# A helical minibinder for a Microbacteriaceae tail assembly chaperone

Target, the tail assembly chaperone (possibly a single domain of it): MATTRTTKTATPPEKPRFIVVEYNLHYRTNAGEEIVFNLDVPSGVMEKVAGGDQGEAEMFSAILQGMGDEHTLDQWRKLGFLSEGFPVVMRFFEEFAKLTEASVGESQRSSV

Starting binder, 89 residues: SKLHETMKKVEFFMAILAALRVMVDDMIAAMPDATKEDLEELSRAFLRPHEHLYRIVKKYSRDPKDKEEADRLKREFLEIIRRKLEEFQ

Co-folded model of the target and the binder:
């Protein structure tokens, strides 16, 4: 009952390390676990993070904390930074930026 | 208005660009034995989010310093990668 917007996507998350479904970035760890990051960052979280001190991993952590994703943050912190943690952060911001760009103002030029 | 919401996001996107640039330094320092393929993958991992964020900044920022800063961060990144790749023949 706690699942908010579960649409049944037929795509199996088997082979790709990263799968994006709607506003969720799914990552399969080297240990075989799955972590799900919410790409729909609230505007209030974005404003707070933009105005604070900026450390590279601290910014990502602050976003997850601001979203209330403490469990997800704990999962990410267990990852080896070089092999998994950094690629996750880069992909998170890539997918976030893509979704933002598509929604903000390219509709007239990109898709008609 | 939606335009004012977009401008606030520009500040956030500039913060992301700066954080990504700093993270690249940490990655390079952590990879003294990086292969050419590792560096190429790092380059793609940085450039993809940067390209999207740069377009947003370029289109919606009202501060010309934002575009200049985004360009500077990209140049610095590319120079670091270029120097590391020169270590591979």
């Amino acid at each position: 009952m706690a699942t908010t917007r579960t649409t049944k996507t037929a795509t199996p998350p088997e082979k790709p390390r990263f799968i994006v479904v709607e506003y969720n970035l799914h990552y399969r760890t080297n240990a075989g676990e799955e972590i799900v990051f919410n790409l729909d960052v609230p505007s209030g979280v974005m404003e707070k993070v933009a105005g604070g001190d900026q450390g590279e991993a601290e910014m990502f952590s602050a976003i997850l904390q601001g979203m209330g994703d403490e469990h997800t943050l704990d999962q990410w912190r267990k990852l080896g930074f070089l092999s998994e943690g950094f690629p996750v952060v880069m992909r998170f911001f890539e997918e976030f930026a893509k979704l933002t760009e598509a929604s903000v103002g390219e509709s007239q030029r990109s898709s008609v | 208005s939606k335009l004012h919401e977009t401008m606030k996001k520009v500040e956030f996107f500039m913060a992301i660009l700066a954080a990504l640039r700093v993270m690249v330094d940490d990655m390079i320092a952590a990879m003294p034995d990086a292969t050419k393929e590792d560096l190429e993958e790092l380059s793609r991992a940085f450039l993809r989010p940067h390209e999207h964020l740069y377009r947003i900044v370029k289109k919606y920022s009202r501060d010309p310093k934002d575009k200049e800063e985004a360009d500077r961060l990209k140049r610095e990144f590319l120079e670091i990668i270029r120097r590391k790749l020169e270590e591979f023949q």

The site is mostly helical. On the target, Met46, Val49, Met59, Ile63 and Phe96 form a nonpolar patch beside Glu47, while Trp76, Phe81, Leu82, Phe86 and Met90 form another. A helical face runs from Phe93 to Val104 and includes Glu94 and Glu101. The binder lays its first two helices across these surfaces.

All structures and binding changes here come from computer prediction, with nothing measured at the bench. Each mutant is compared with the parent, the best design up to that point. Swaps always refer to binder residues.

## Binder position 12 and the second helix

F12Y/V24W/L53E changes Phe12, which sits among target Met46, Val49, Ala50, Met59, Ile63 and Phe96, along with Val24, which has no steady partner, and Leu53, which touches target Ala97. The mutant is predicted to bind far worse and has no reliable pose. Burying a hydroxyl or a carboxylate against nonpolar surface may be the cost.

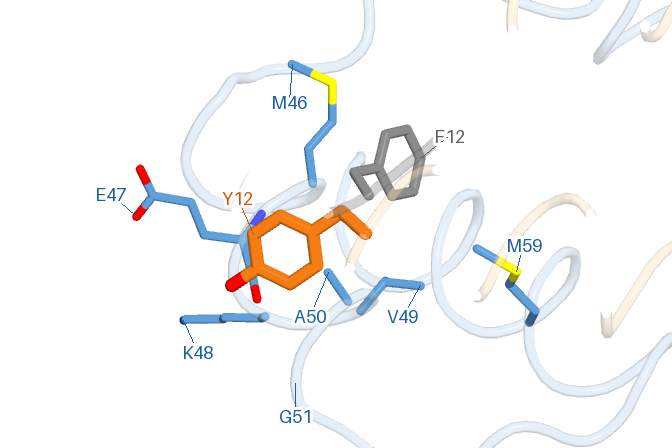
F12Y laid onto the parent's pose near target Met46, Val49, Ala50 and Met59, with the old side chain gray, the new one orange and target residues blue. Dashes in these pictures mark polar contacts in a single prediction; the description keeps to bonds found in a majority of the models.

E5F/F12M replaces the same ring, plus Glu5, which grazes target Ser43. The pair is predicted to destabilize the complex severely, leaving the binder's placement uncertain. Flexible methionine may fill the patch less well than a ring, though Phe5 could also be responsible.

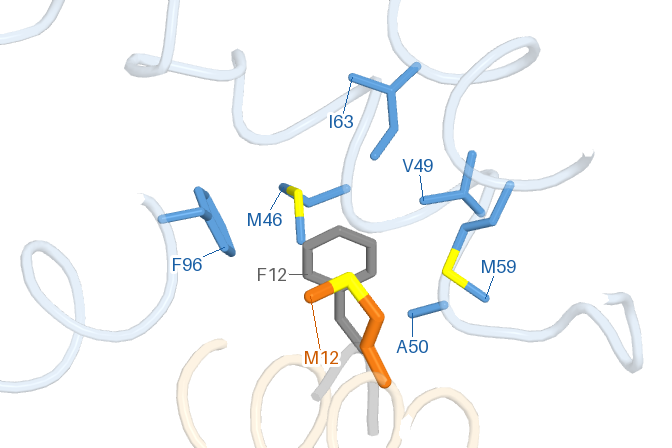
F12M beside target Met46, Val49, Met59, Ile63 and Phe96.

H52K/L53F/K59R falls on helix 2. His52 lies against target Ala97 and Lys98 and hydrogen-bonds to Glu101, Leu53 meets target Ala97, and Lys59 brushes target Gly105. These swaps are predicted to be harmful, and no dependable pose emerges. Lys52 might repel target Lys98, or Phe53 might crowd the helices.

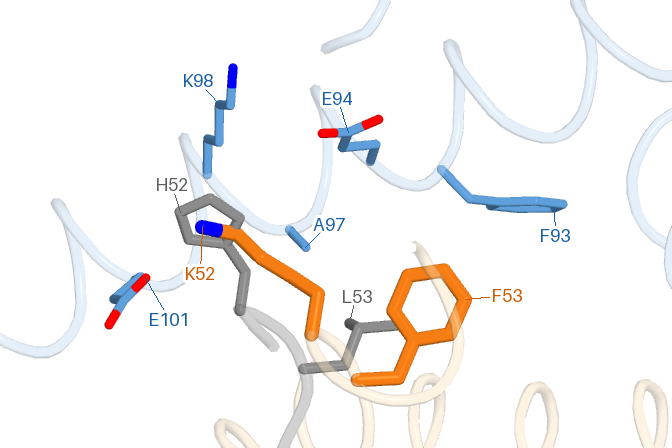
H52K/L53F with target Ala97, Lys98 and Glu101.

R48H/I56R/K59I alters Lys59 again, along with Arg48, salt-bridged to target Glu94, and Ile56, which rests on target Thr100 and Glu101. Much weaker binding is predicted. With no trustworthy pose the cause is unclear, but the loss of nonpolar packing at position 56 is a candidate.

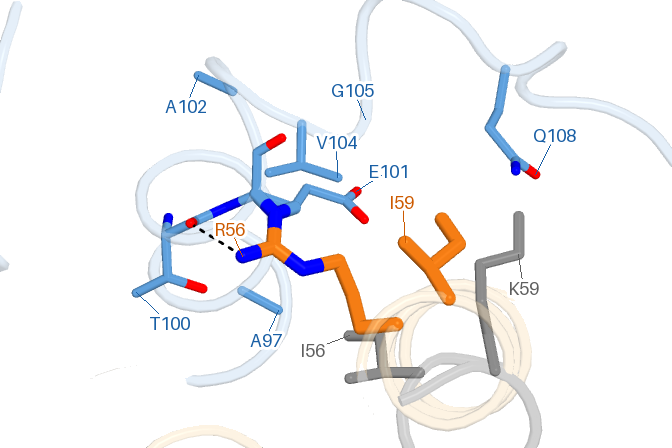
I56R/K59I near target Thr100, Glu101, Val104 and Gly105.

## The first helix and the target's aromatic residues

In A18V/M23W/M31Q, the outgoing Ala18 skims target Gln54, Met23 contacts target Glu56, Phe81, Phe86 and Val89, and the loop residue Met31 touches target Leu82. The mutant is predicted to bind more tightly and becomes the parent. Trp23 reaches target Ala57 and Trp76 while retaining Phe81 and Phe86, Gln31 stays on target Leu82, and Val18 has no lasting contact. The indole plausibly suits this aromatic cluster. Binder Asp26 also stops crowding the like-charged target Glu56, which may contribute.

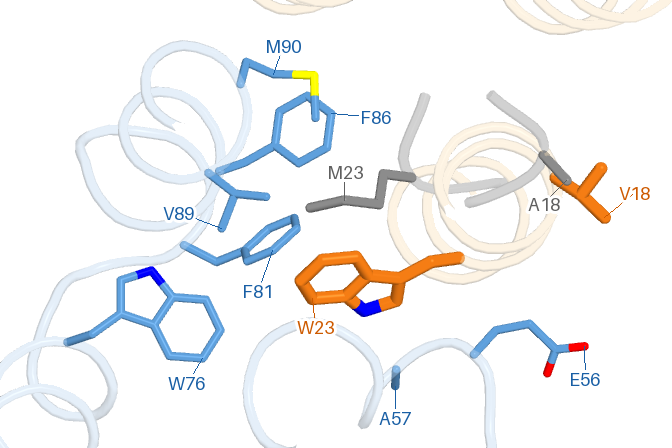
M23W/A18V with target Ala57, Trp76, Phe81 and Phe86.

F12W/F13V/M27E replaces Phe12 in the target's Met46 patch, Phe13, now against target Phe93 and Ala97, and Met27, on target Phe81. The combination is predicted to stabilize the complex greatly and is carried forward. Trp12 lies across target Ser43, Met46 and Glu47, Val13 leaves the interface, and Glu27 still meets target Phe81. Binder Lys9 moves to target Ser103 and Val104, and binder Ile16 gains target Phe96. Trimming position 13 may let the helix settle differently, but no swap is isolated.

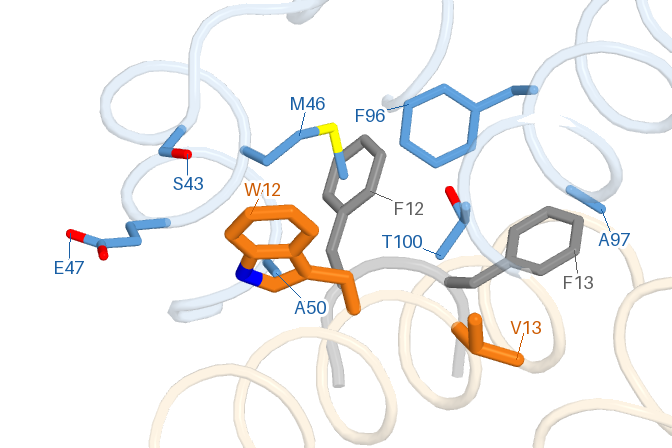
F12W/F13V near target Ser43, Met46, Glu47, Phe96 and Ala97.

W12L/R55N takes Trp12 off target Ser43, Met46 and Glu47 and removes Arg55's salt bridge to target Glu101. It is predicted to be very damaging, with no settled pose. Leucine may be too small here, and the missing charge pair could add to the loss.

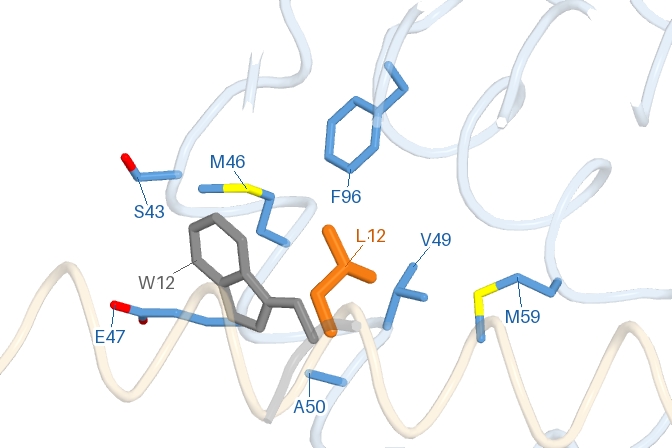
W12L beside target Ser43, Met46, Glu47 and Phe96.

A15K/W23D changes Ala15, which touches target Ala50, and Trp23, nestled among target Ala57, Trp76, Phe81, Phe86, Val89 and Met90. The prediction is for far weaker binding. The binder shifts, and neither new residue holds a contact. Aspartate is probably a poor match for the aromatic cluster, and lysine may not fit where alanine did.

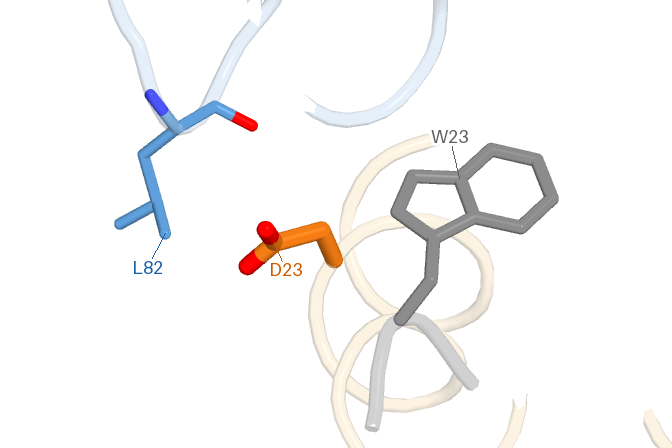
W23D with target Leu82, the parent binder laid onto the mutant's pose.

V18H/A19K swaps Val18, which lacks a steady partner, and Ala19, which touches target Met59. This pair is predicted to be harmless but no help, so the parent stays. His18 remains free, while Lys19 keeps target Met59 and hydrogen-bonds to the target backbone at Ala50 and Gly52. Contacts lost by binder Lys9 and Ile16 may offset that gain.

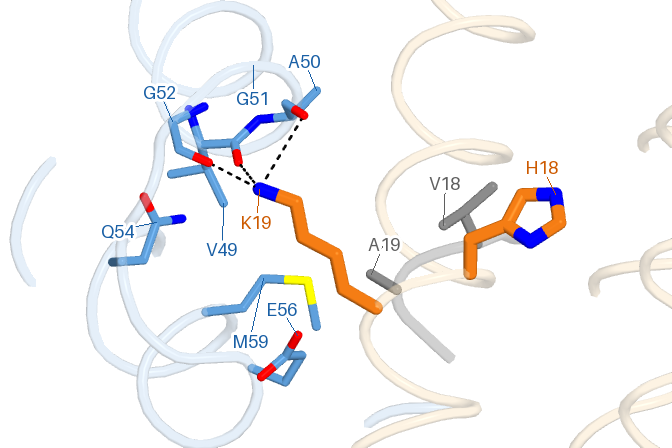
A19K/V18H near target Ala50, Gly52 and Met59.

## Around target Met90 and Glu47

A34E/F46M/R48Q involves Ala34, a loop residue at the fringe of target Leu82, Phe46, on target Met90, and Arg48, paired with target Glu94. The mutant is predicted to bind much worse and cannot be placed with confidence. Binder Phe46 may brace both the interface and the binder's own fold.

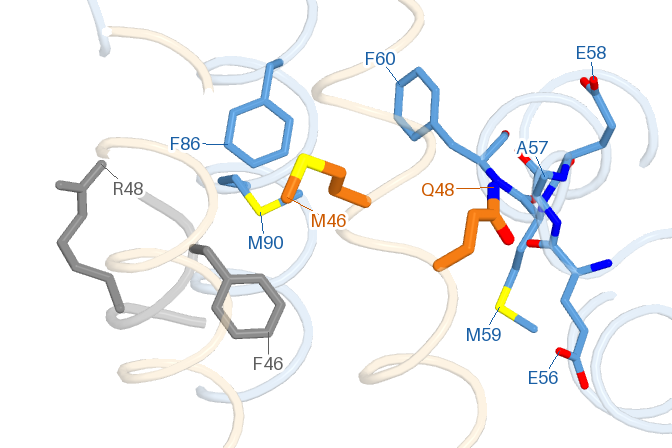
R48Q/F46M laid onto the parent's pose, with target Met59, Phe86 and Met90.

K2R/K8E changes Lys2, which touches target Ser110, and Lys8, salt-bridged to target Glu47. It is predicted to be strongly destabilizing. Arg2 keeps target Ser110 and adds Ser107, but Glu8 puts a negative charge next to target Glu47, and binder Trp12 loses that residue. Repulsion is the likeliest explanation.

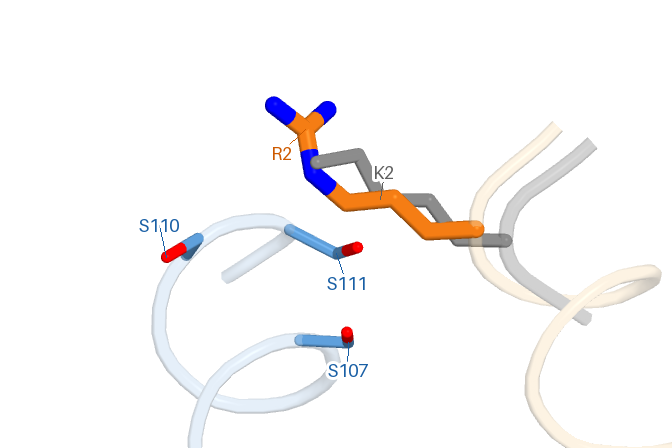
K2R with target Ser107, Ser110 and Ser111.

L42F/F46G replaces Leu42, on target Phe86, and Phe46, on target Met90. The swaps are predicted to be very harmful, and no convincing pose remains. Glycine probably leaves a cavity and loosens the helix, while the new ring may not fit.

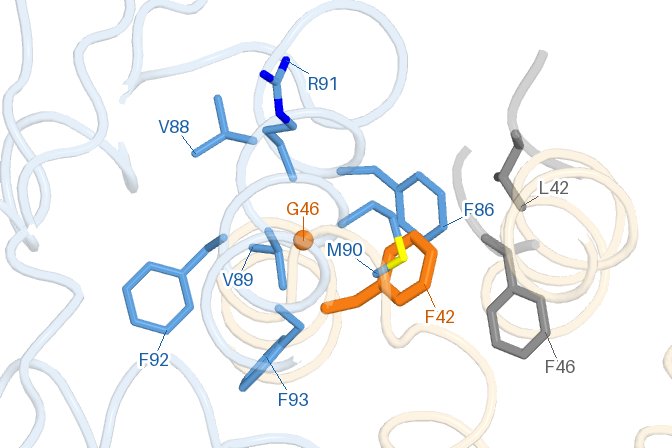
F46G/L42F laid onto the parent's pose near target Phe86, Val89, Met90 and Phe93.

L42F/R48L again alters Leu42 at target Phe86, this time with Arg48 at target Glu94. Predicted binding is far weaker. Phe42 reaches target Phe81, Leu82 and Phe86, yet binder Trp23 and Ala45 both lose target Met90, and Leu48 only grazes target Glu94. The larger ring may push its neighbors out of place, although the salt bridge goes too.

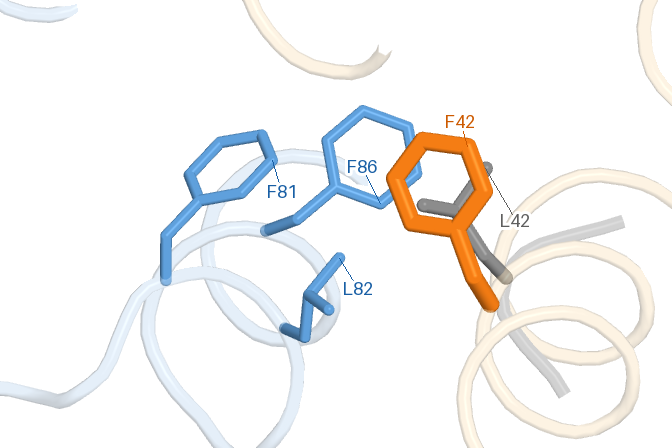
L42F against target Phe81, Leu82 and Phe86.

K9L/P49M changes Lys9, which touches target Thr100 and Val104 and hydrogen-bonds to Ser103, and Pro49, which lies on target Met90, Phe93 and Glu94. The mutant is predicted to be advantageous and takes over as parent. Leu9 retains target Thr100, and Met49 keeps the proline's partners. Binder Trp12 gains target Phe96, and binder Trp23 trades target Met90 for Phe60. Removing a proline may regularize helix 2, and both new side chains suit nonpolar surface.

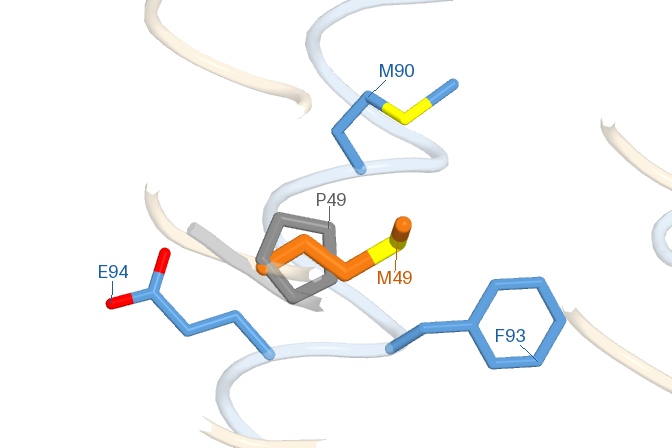
P49M with target Met90, Phe93 and Glu94.

L42M/R48N/M49K alters Leu42, now on target Phe86, Pro87 and Met90, Arg48, paired with target Glu94 but close to Arg91, and Met49, on target Met90, Phe93 and Glu94. It is predicted to destabilize the complex sharply. Met42 touches target Leu82 and Phe86, Asn48 disengages, and Lys49 forms a salt bridge with target Glu56 while leaving Phe93. The new charge pair apparently cannot repay the lost packing.

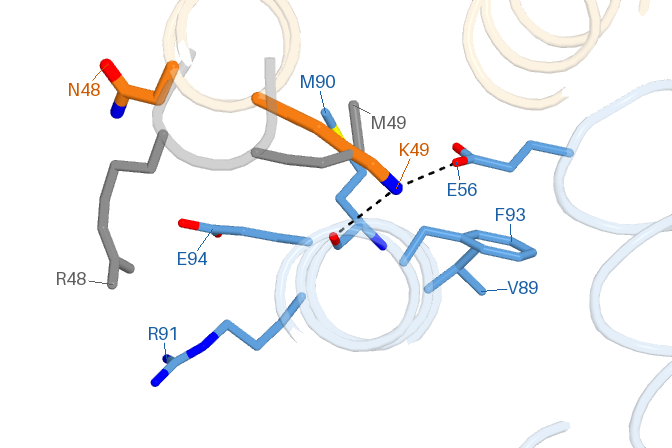
M49K/R48N near target Glu56, Met90, Phe93 and Glu94.

## The target's Met46 patch and the rim of the site

K8I/W12F replaces Lys8, salt-bridged to target Glu47, and Trp12, spread over target Ser43, Met46, Glu47 and Phe96. The mutant is predicted to bind better and is adopted as the parent. Ile8 covers target Met46 and Glu47, Phe12 reaches back in to target Val49 and Ile63, and binder Leu9 gains target Phe96. The smaller ring seems to sit deeper, with the aliphatic residues closing around it.

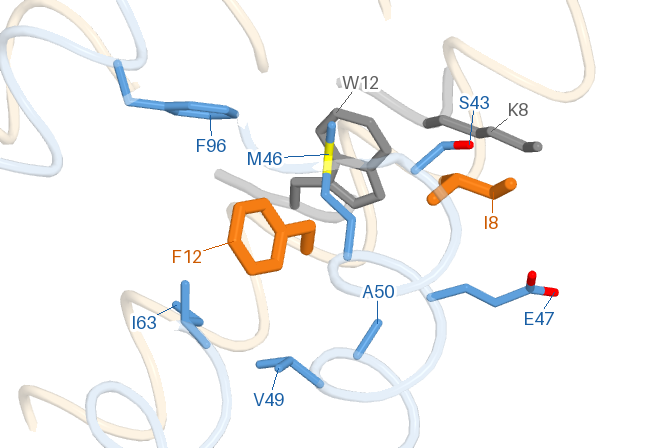
W12F/K8I among target Met46, Glu47, Val49, Ile63 and Phe96.

I8K/W23V changes Ile8, on target Met46 and Glu47, and Trp23, in the aromatic cluster. The pair is predicted to be tolerated, with no real gain, and is not kept. Lys8 restores the salt bridge to target Glu47, while Val23 touches only target Phe81 and Phe86. Either a small nonpolar residue suffices at position 23 or the two swaps offset each other.

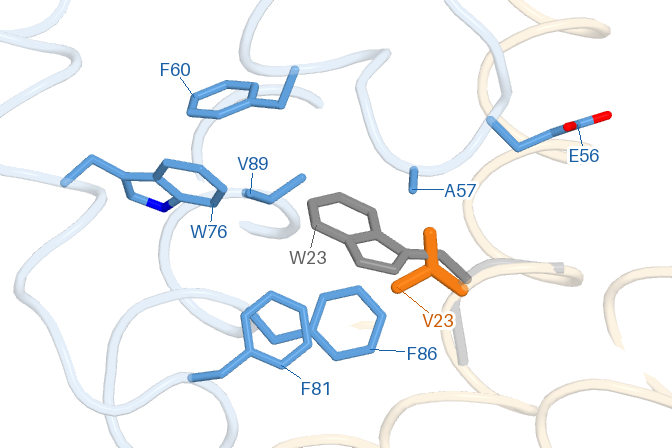
W23V with target Phe60, Trp76, Phe81 and Phe86.

D38Q/R48H swaps Asp38, which touches target Leu82 and Ser83, and Arg48, still paired with target Glu94. Predicted binding is essentially unchanged, and the parent stands. Gln38 keeps target Ser83, and His48 scarcely reaches target Glu94. The salt bridge thus looks dispensable here, so the other swaps may explain the earlier losses in mutants lacking Arg48.

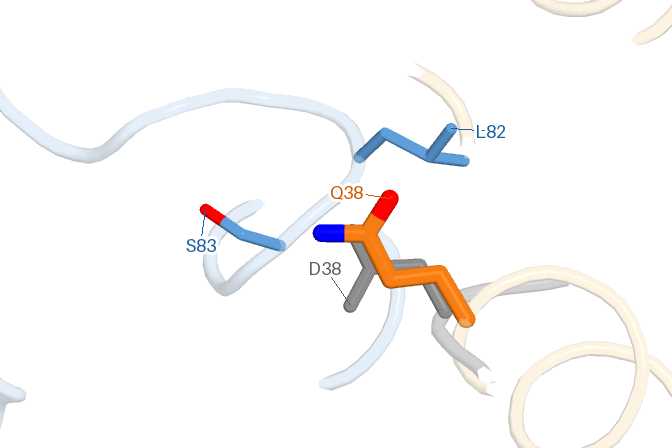
D38Q beside target Leu82 and Ser83.

## The resulting interface

The best design is the K8I/W12F mutant: SKLHETMILVEFVMAILVALRVWVDDEIAAQPDATKEDLEELSRAFLRMHEHLYRIVKKYSRDPKDKEEADRLKREFLEIIRRKLEEFQ

Relative to the start it carries K8I/K9L/F13V/A18V/M23W/M27E/M31Q/P49M, with position 12 back to phenylalanine. It is predicted to bind far more tightly than the starting binder, in a confidently modelled pose.

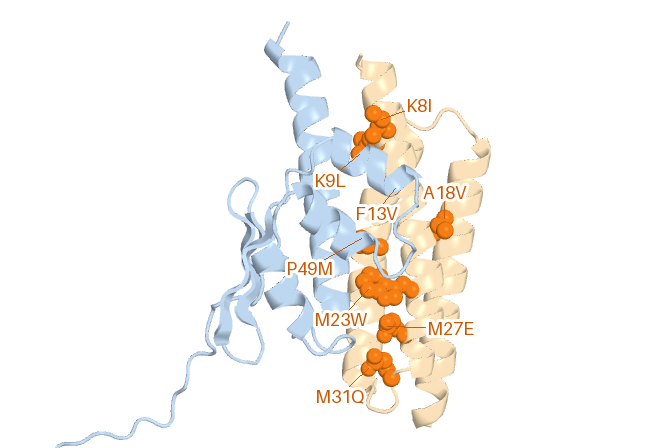
The whole final complex, with the target pale blue, the binder pale orange and side chains that differ from the start as orange spheres.

The predictions favor a largely nonpolar binder face, though every mutant combines swaps and individual preferences remain inferences. Binder position 12 does best with phenylalanine or tryptophan at the target's Met46 and Phe96; mutants with tyrosine, methionine or leucine there all fare much worse. Isoleucine or lysine suits position 8, leucine suits position 9, and position 13 needs no large ring. At position 23, the target's Phe81 and Phe86 favor a nonpolar partner, with tryptophan reaching furthest and valine tolerated alongside Lys8.

On helix 2, the predictions favor keeping Leu42, Phe46 and Met49 around target Phe86, Met90 and Phe93, and Leu53 and Ile56 along target Ala97 and Thr100. They weigh against an acid at binder position 8 or 23, a charge at 49, 53 or 56, and extra bulk at 42. New polar contacts do not by themselves improve predicted binding when packing is lost with them.